# A helical minibinder against archaeal histone A1

The binder covers a largely hydrophobic surface formed by the helices of archaeal histone A1 (H4 family), a DNA-packaging protein. Charged side chains and loops border this surface. The binder has 84 residues and meets the target with three helices, the first lying across the middle of the site.

Target sequence: MTEISKAPISRLLSEAGGERISAEAVDEMVKYTEDYVLKIGREASKLCAHAGRKTIKAEDIKLAVERLNL

Starting binder sequence: SAKDVLAVAQEIAIFTALKRAARNATSSGDAEALRDLLRSHFSGQRSKLEAKGLRKLIEALEEAFNETLNDINEAIDELKRAEQ

Predicted complex (target, then binder):
């Protein structure tokens, strides 16, 4: 996954801010969200590989999220 | 608040990771487990936002949830057809 839809992120910033939201602020939030997707994916991939599997399962993502929220 | 915005952005990232995993799933059972986890994350974050009356953040979260749910349901349907 290399791209997050900007529409939900832009809506999120508009709803929370209530004032003019710059294109730079939208871009920074998209980057933040994409970075988090990558962190989840890398952690889930490690757990998957450790279990001897090639396909990420729900348990890998669940544990990855728990570990990242520590 | 800024914390609530970040929490929603984090849930959207989790939704995205679940969608990717569902696209790569090899059985309908695995994809259904991913759908269950999607629903759990949505319900949990929605409840927190409802408690704070943050209606517009709920709308943004729900939009992302519905889009992701449709994608995962499509993946499940494809897997079930292949399994018949």
């Amino acid at each position: 996954m290399t791209e997050i839809s900007k529409a939900p992120i832009s809506r999120l910033l508009s709803e929370a801010g209530g004032e003019r939201i710059s294109a730079e602020a939208v871009d920074e939030m998209v980057k933040y969200t994409e970075d988090y997707v990558l962190k989840i994916g890398r952690e889930a991939s490690k757990l998957c590989a450790h279990a001897g599997r090639k396909t990420i399962k729900a348990e890998d993502i669940k544990l990855a999220v728990e570990r990242l929220n520590l | 608040s800024a914390k609530d915005v970040l929490a929603v952005a984090q849930e959207i990232a989790i939704f995205t990771a679940l969608k990717r995993a569902a696209r790569n799933a090899t059985s309908s059972g695995d994809a259904e487990a991913l759908r269950d986890l999607l629903r759990s994350h949505f319900s949990g974050q929605r409840s927190k936002l409802e408690a704070k009356g943050l209606r517009k953040l709920i709308e943004a979260l729900e939009e992302a949830f519905n889009e992701t749910l449709n994608d995962i349901n499509e993946a499940i349907d494809e897997l079930k057809r292949a399994e018949q």

All structures and binding effects here are computed, and experiments would be needed to confirm them. Each step makes one or two swaps in the reference, meaning the best design so far, and is compared with it.

## The far end of helix 1

The first step swaps binder Ala17 to Val. With this swap, the starting design is predicted to be outperformed as a binder. Ala17, on helix 1, rests against target Ile40, while valine keeps that contact and also reaches Val37 and Ile61. Its two extra methyl groups probably fill spare room among these hydrophobic side chains. Although binder Gln10 loses its hydrogen bond to target Tyr32, Val17 is carried forward.

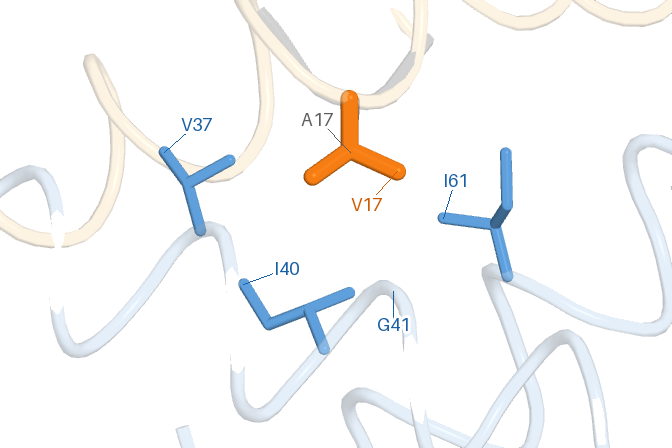
Binder Ala17 to Val, with the old side chain in gray, the new one in orange, and target Val37, Ile40, Gly41 and Ile61 in blue. Dashes in these pictures mark polar contacts in a single prediction; the text follows the consensus of the predictions, so the two can differ.

One turn along, binder Arg20 goes to Ile. Predicted verdict: neutral. Arginine only grazes target Met1, Thr2 and Val37. Isoleucine lies against target Glu3, and neighboring binder Lys19 gains a salt bridge to that glutamate and a hydrogen bond to its backbone. Contacts so near the target's N-terminus may be too exposed to add much. The reference keeps Arg20.

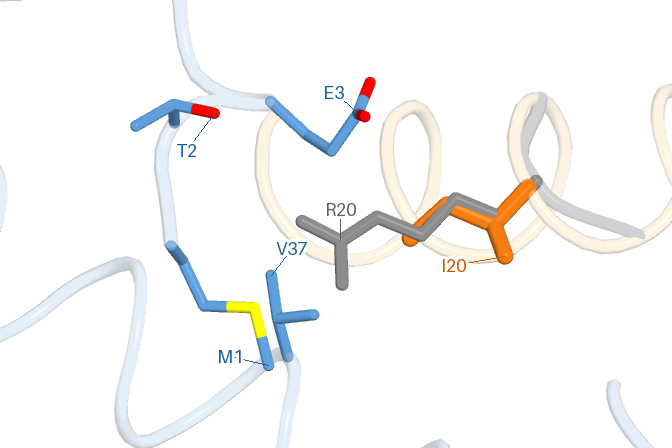
Binder Arg20 to Ile beside target Met1, Thr2, Glu3 and Val37.

## Around the target's C-terminal region

Predicted binding after binder His41 to Arg and Ile76 to Val: improved. On helix 2, His41 brushes target Val65, and the longer arginine brushes Leu70 as well. Position 76, on helix 3, has no lasting target contact with either side chain. Elsewhere, binder Gln10 trades a hydrogen bond to target Tyr36 for one to Tyr32, while binder Leu6 and Ala13 gain contacts with target Met29 and Thr33, respectively. Helix 1 may be seated better, but neither swap can be credited alone. Both enter the reference.

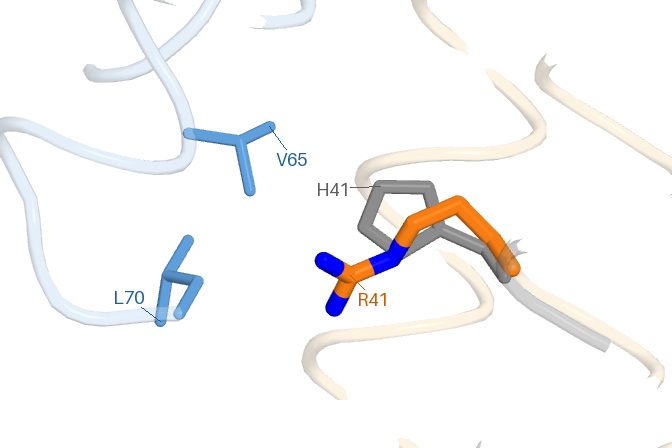
Binder His41 to Arg near target Val65 and Leu70.

The note on binder Gln10 to Ile is that it seems not to matter for predicted binding. Both side chains lie against target Tyr36 and Leu70, but isoleucine cannot make glutamine's hydrogen bond to Tyr32. Binder Ala13 also loses target Thr33, and binder Ile14 loses target Leu70. Added hydrophobic surface may offset these losses. Gln10 stays.

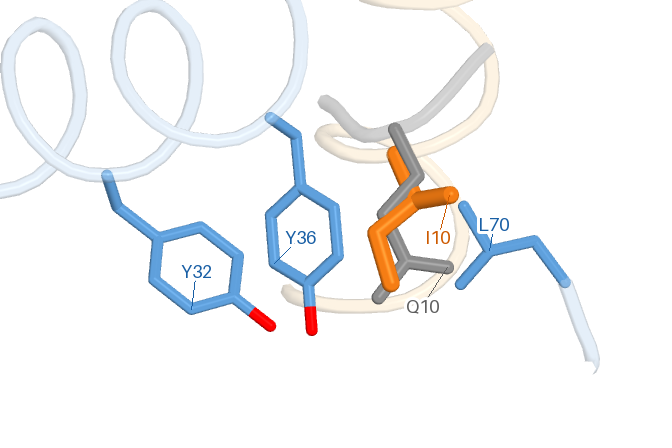
Binder Gln10 to Ile with target Tyr32, Tyr36 and Leu70.

If binder Ile14 to Val goes ahead, the reference is expected to be matched. Isoleucine touches target Val65 and Leu70, whereas valine, one carbon smaller, keeps only Val65. On helix 3, binder Leu57 loses target Leu12 and Glu15, and binder Ala60 loses target Pro8. A branched hydrophobic side chain that reaches Val65 appears sufficient at position 14. The swap is not kept.

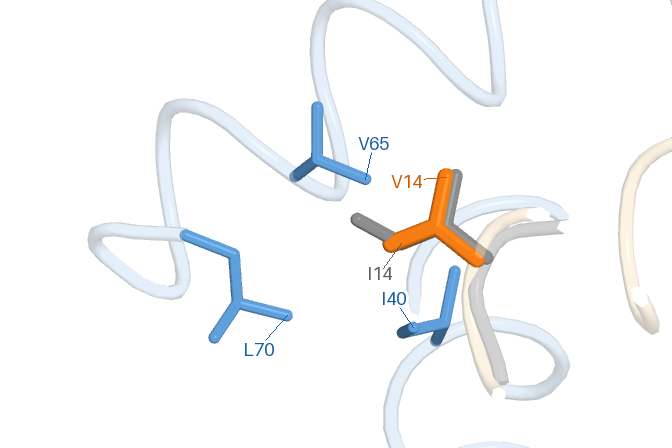
Binder Ile14 to Val with target Ile40, Val65 and Leu70.

The next step pairs binder Asp30 to Met with Glu59 to His. Predicted verdict: a large loss. In the reference, Asp30 on helix 2 sits against target Lys57, and Glu59 on helix 3 forms a salt bridge with target Arg11. The variant cannot be placed reliably on the target, so its contacts are unknown. Each swap removes a negative charge beside a positive target residue, a plausible cost, but this step does not separate them. Both are dropped.

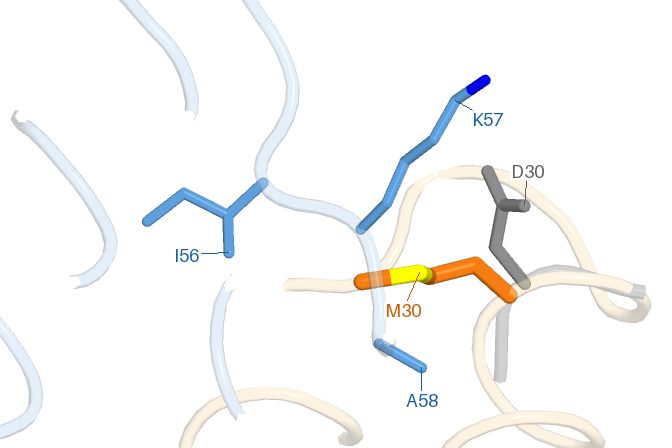
Binder Asp30 to Met near target Ile56, Lys57 and Ala58.

## Along the target's long helix

Modelled binding after binder Gln10 to Val: about unchanged. Like isoleucine, valine keeps target Tyr36 and Leu70 and gives up the hydrogen bond to Tyr32. Binder Ile14 loses target Leu70, and binder Glu63 loses target Ala7 and Pro8. The two branched replacements together suggest that the hydrogen bond is dispensable when a nonpolar side chain covers the same patch. The reference retains Gln10.

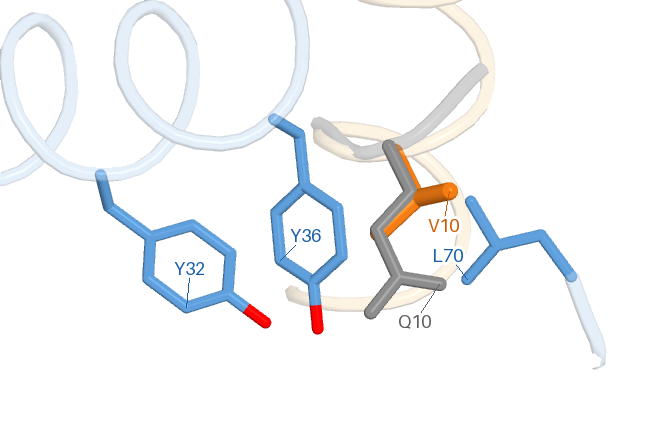
Binder Gln10 to Val with target Tyr32, Tyr36 and Leu70.

Binder Thr16 to Asp seems to hurt predicted binding. Threonine touches target Val37, and aspartate touches both Ile4 and Val37. This puts a carboxylate against hydrophobic side chains, where it probably sheds water without finding a charged partner. Binder Gln10 gains a hydrogen bond to target Tyr36 and binder Arg20 meets target Met1, but binder Leu6, Ala13 and Ala60 lose target Met29, Thr33 and Pro8, respectively. Thr16 stays.

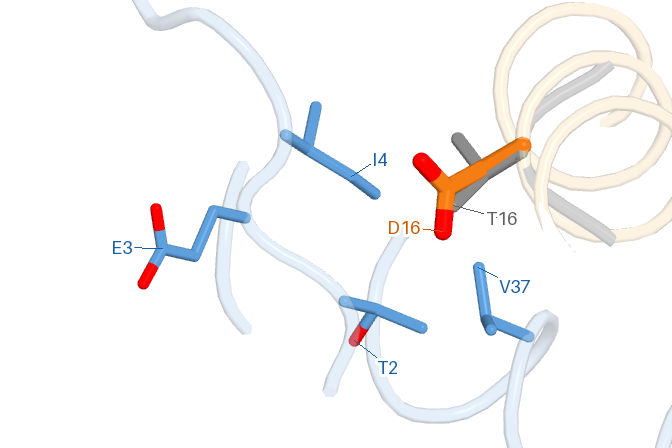
Binder Thr16 to Asp with target Thr2, Glu3, Ile4 and Val37.

## The target's first helix and the adjoining core

If binder Leu57 to Ala goes ahead, the reference is predicted to be outperformed. Leucine, on helix 3, lies against target Leu12 and Glu15. Alanine gives up Leu12, stays against Glu15 and adds a backbone hydrogen bond to it. Target Glu15 also gains contacts with binder Val5 and Leu54 and a backbone hydrogen bond from binder Lys56.

The smaller side chain may let the start of helix 3 settle around the glutamate, since backbone amides at the start of a helix are good partners for a negative charge. This apparently outweighs the contacts that binder Ile14, Glu63 and Ala64 lose with target Leu70, Ala7 and Pro8, respectively. Ala57 is carried forward.

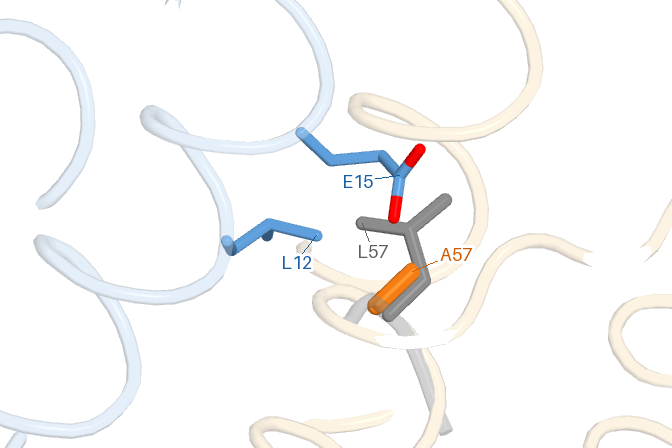
Binder Leu57 to Ala beside target Leu12 and Glu15.

Binder Val5 to Ile comes together with Ala33 to Asp. Computed verdict: neutral. Val5, near the start of helix 1, touches target Leu12, Glu15 and Ala16, and isoleucine keeps the first two. Position 33, on helix 2, only skims target Ala58 either way, so the new charge probably remains in water. Binder Ile14 regains target Leu70, and binder Arg55 adds a backbone hydrogen bond to target Glu15, without evident benefit. Neither swap is kept.

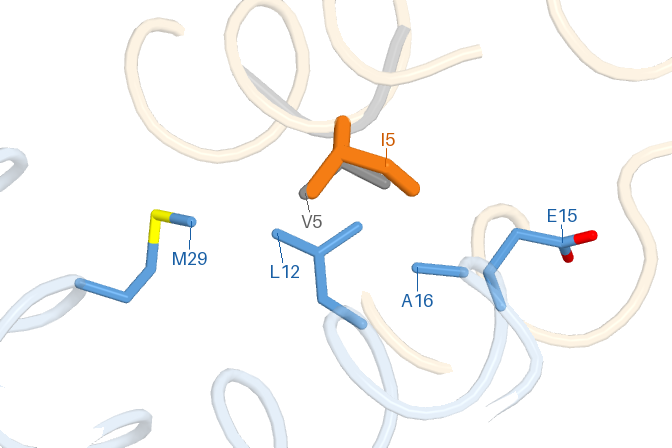
Binder Val5 to Ile with target Leu12, Glu15, Ala16 and Met29.

Predicted binding after binder Gln10 to Met and Ala13 to Tyr: greatly reduced. In the reference, Gln10 hydrogen-bonds to target Tyr32 and touches Tyr36 and Leu70, while Ala13 nestles against target Thr33, Tyr36 and Val37. No dependable bound arrangement emerges for the variant. A tyrosine ring in the space of a methyl group is the likelier problem, given that position 10 accepts other nonpolar residues, but neither swap is isolated. Both are set aside.

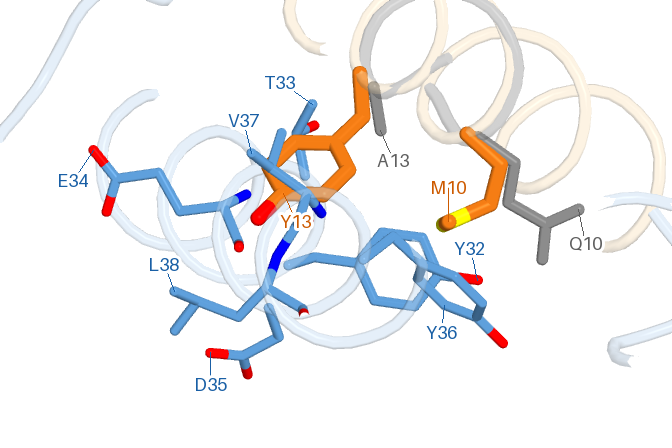
Binder Ala13 to Tyr and Gln10 to Met, laid onto the reference pose near target Tyr32, Thr33, Tyr36 and Val37.

Taken alone, binder Val5 to Ile seems not to matter for modelled binding. Isoleucine again holds target Leu12 and Glu15 and loses Ala16, this time with no changes elsewhere. The extra carbon appears to be tolerated without helping, which also suggests that Ala33 to Asp has little effect in the earlier pair. Val5 stays.

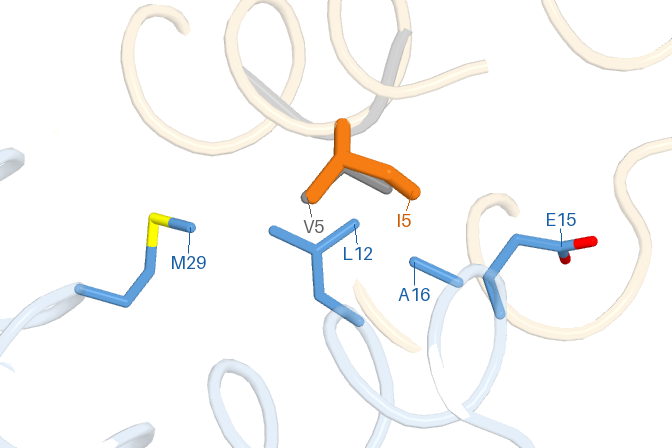
Binder Val5 to Ile near target Leu12, Glu15, Ala16 and Met29.

## Helix 2 and the target's last helix

If binder Leu34 to Lys goes ahead, the reference is expected to be by far the better binder. Leu34 rests on target Ala58, and with lysine there the binder's position on the target becomes uncertain. Burying a charge at this nonpolar contact is probably costly, and the swap could also disturb packing among the binder's own helices. Leu34 is retained.

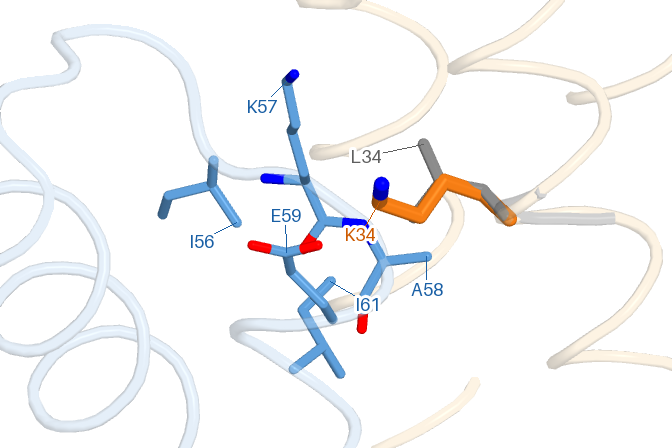
Binder Leu34 to Lys, laid onto the reference pose near target Ile56, Lys57, Ala58, Glu59 and Ile61.

## The target's N-terminal loop

Binder Arg20 to Ile is now made in the current reference. Predicted verdict: neutral. Here arginine forms a salt bridge with target Glu3, which isoleucine hardly reaches. Binder Lys19 forms a salt bridge with Glu3 instead, so a neighboring positive charge may be covering for the missing one. Arg20 stays.

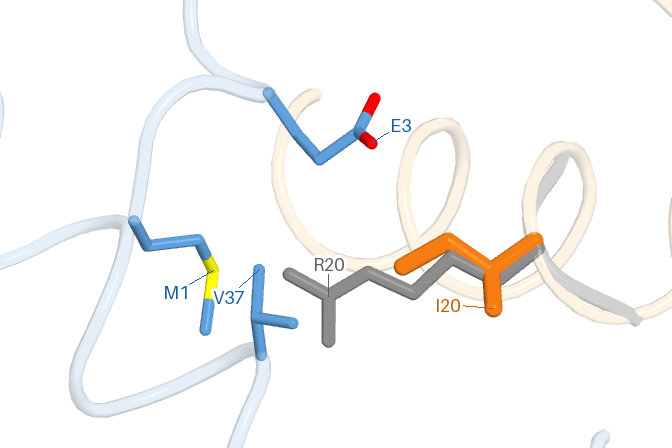
Binder Arg20 to Ile with target Met1, Glu3 and Val37.

Computed binding after binder Glu67 to Gln: about unchanged. From helix 3, both side chains hydrogen-bond to target Ser5. A serine hydroxyl can pair with an amide or a carboxylate, so the charge appears unnecessary. The reference keeps Glu67.

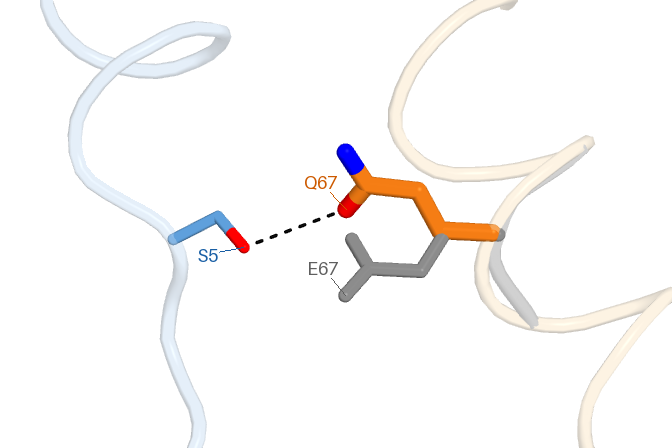
Binder Glu67 to Gln beside target Ser5.

## The central face and the start of helix 2

The pairing of binder Ala13 to Met with Asp30 to Pro seems to hurt predicted binding severely. In the reference, Ala13 fits against target Thr33, Tyr36 and Val37, and Asp30 against target Lys57. The variant's placement is too uncertain to give new contacts. Methionine may crowd the target's long helix, while proline removes a charge and constrains the backbone. Either or both could be responsible, and neither is kept.

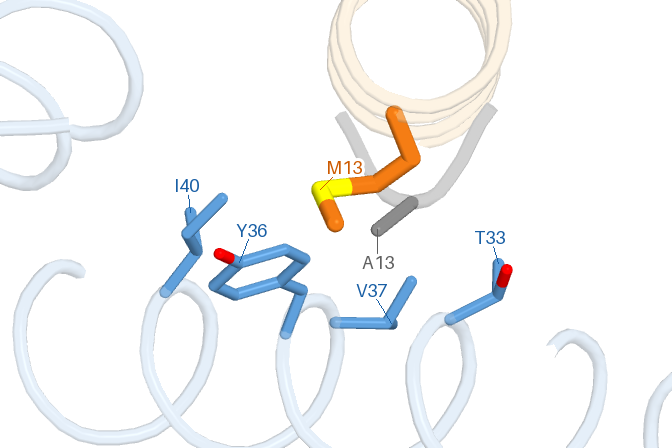
Binder Ala13 to Met with target Thr33, Tyr36, Val37 and Ile40.

If binder Ala9 to Phe and Ala60 to Gln go ahead, the reference is predicted to remain much the better binder. Ala9 touches target Tyr32, whereas phenylalanine pushes in among target Ile9, Leu12, Leu13 and Met29. Gln60 keeps alanine's contacts with target Arg11 and Leu12 and adds a hydrogen bond to Arg11, but loses Pro8. Binder Ile14 gains target Leu70, while binder Val5, Leu6 and Ile12 lose target Glu15, Met29 and Thr33, respectively. The added bulk may shift helix 1 out of position, though the contacts alone do not explain so large a loss or assign it to one swap. Both alanines stay.

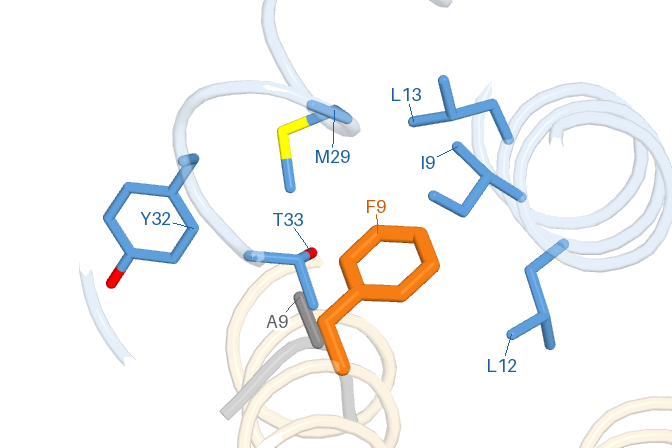
Binder Ala9 to Phe among target Ile9, Leu12, Leu13, Met29, Tyr32 and Thr33.

Binder Asp30 to Met is assessed by itself. Predicted verdict: a large loss. Aspartate lies against target Lys57, and the methionine variant has no trustworthy placement. This swap could therefore account for the earlier loss alongside Glu59 to His, whose own effect stays unknown. Aspartate may offer charge complementarity to the lysine, stabilize the start of helix 2, or both. Asp30 is retained.

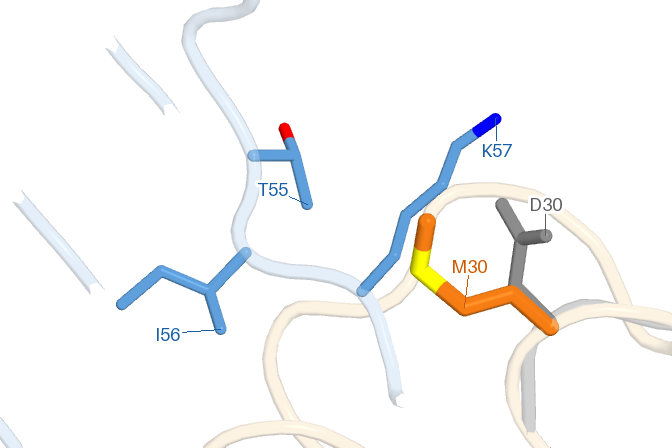
Binder Asp30 to Met, laid onto the reference pose near target Thr55, Ile56 and Lys57.

## The whole interface

The best design of the series carries Ala17 to Val, His41 to Arg, Leu57 to Ala and Ile76 to Val. It is predicted to bind far better than the start, and its interface is modelled with confidence.

Final binder sequence: SAKDVLAVAQEIAIFTVLKRAARNATSSGDAEALRDLLRSRFSGQRSKLEAKGLRKAIEALEEAFNETLNDINEAVDELKRAEQ

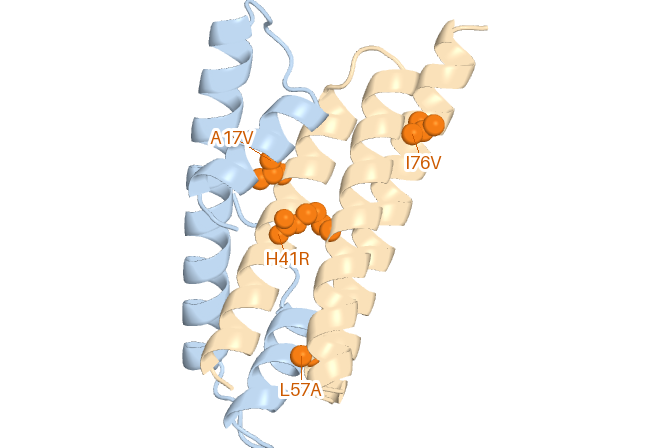
The final complex, with the target in pale blue, the binder in pale orange and the side chains that differ from the start as orange spheres.

The predictions favor a closely fitted, mostly nonpolar face on binder helix 1. Valine suits position 17 better than alanine, reaching target Val37, Ile40 and Ile61. Binder position 16 favors threonine over a negative charge. Binder positions 9 and 13, along with 60 on helix 3, are safest as alanine, although the evidence against bulk there comes only from paired swaps.

On helix 2, the predictions favor binder Asp30 beside target Lys57 and a hydrophobic Leu34 against target Ala58, and they strongly disfavor methionine at the first and lysine at the second. Binder Arg41, which hydrogen-bonds to the backbone of target Leu70 in the final model, is supported only together with Val76. On helix 3, a small residue at binder position 57 is favored, probably because it lets the backbone engage target Glu15.

Binder positions 5, 10, 14, 20, 33 and 67 accept the alternatives tried with little predicted change. Overall, the predictions favor matching side-chain size to the available room, keeping charges off hydrophobic contacts and preserving the aspartate at the start of helix 2.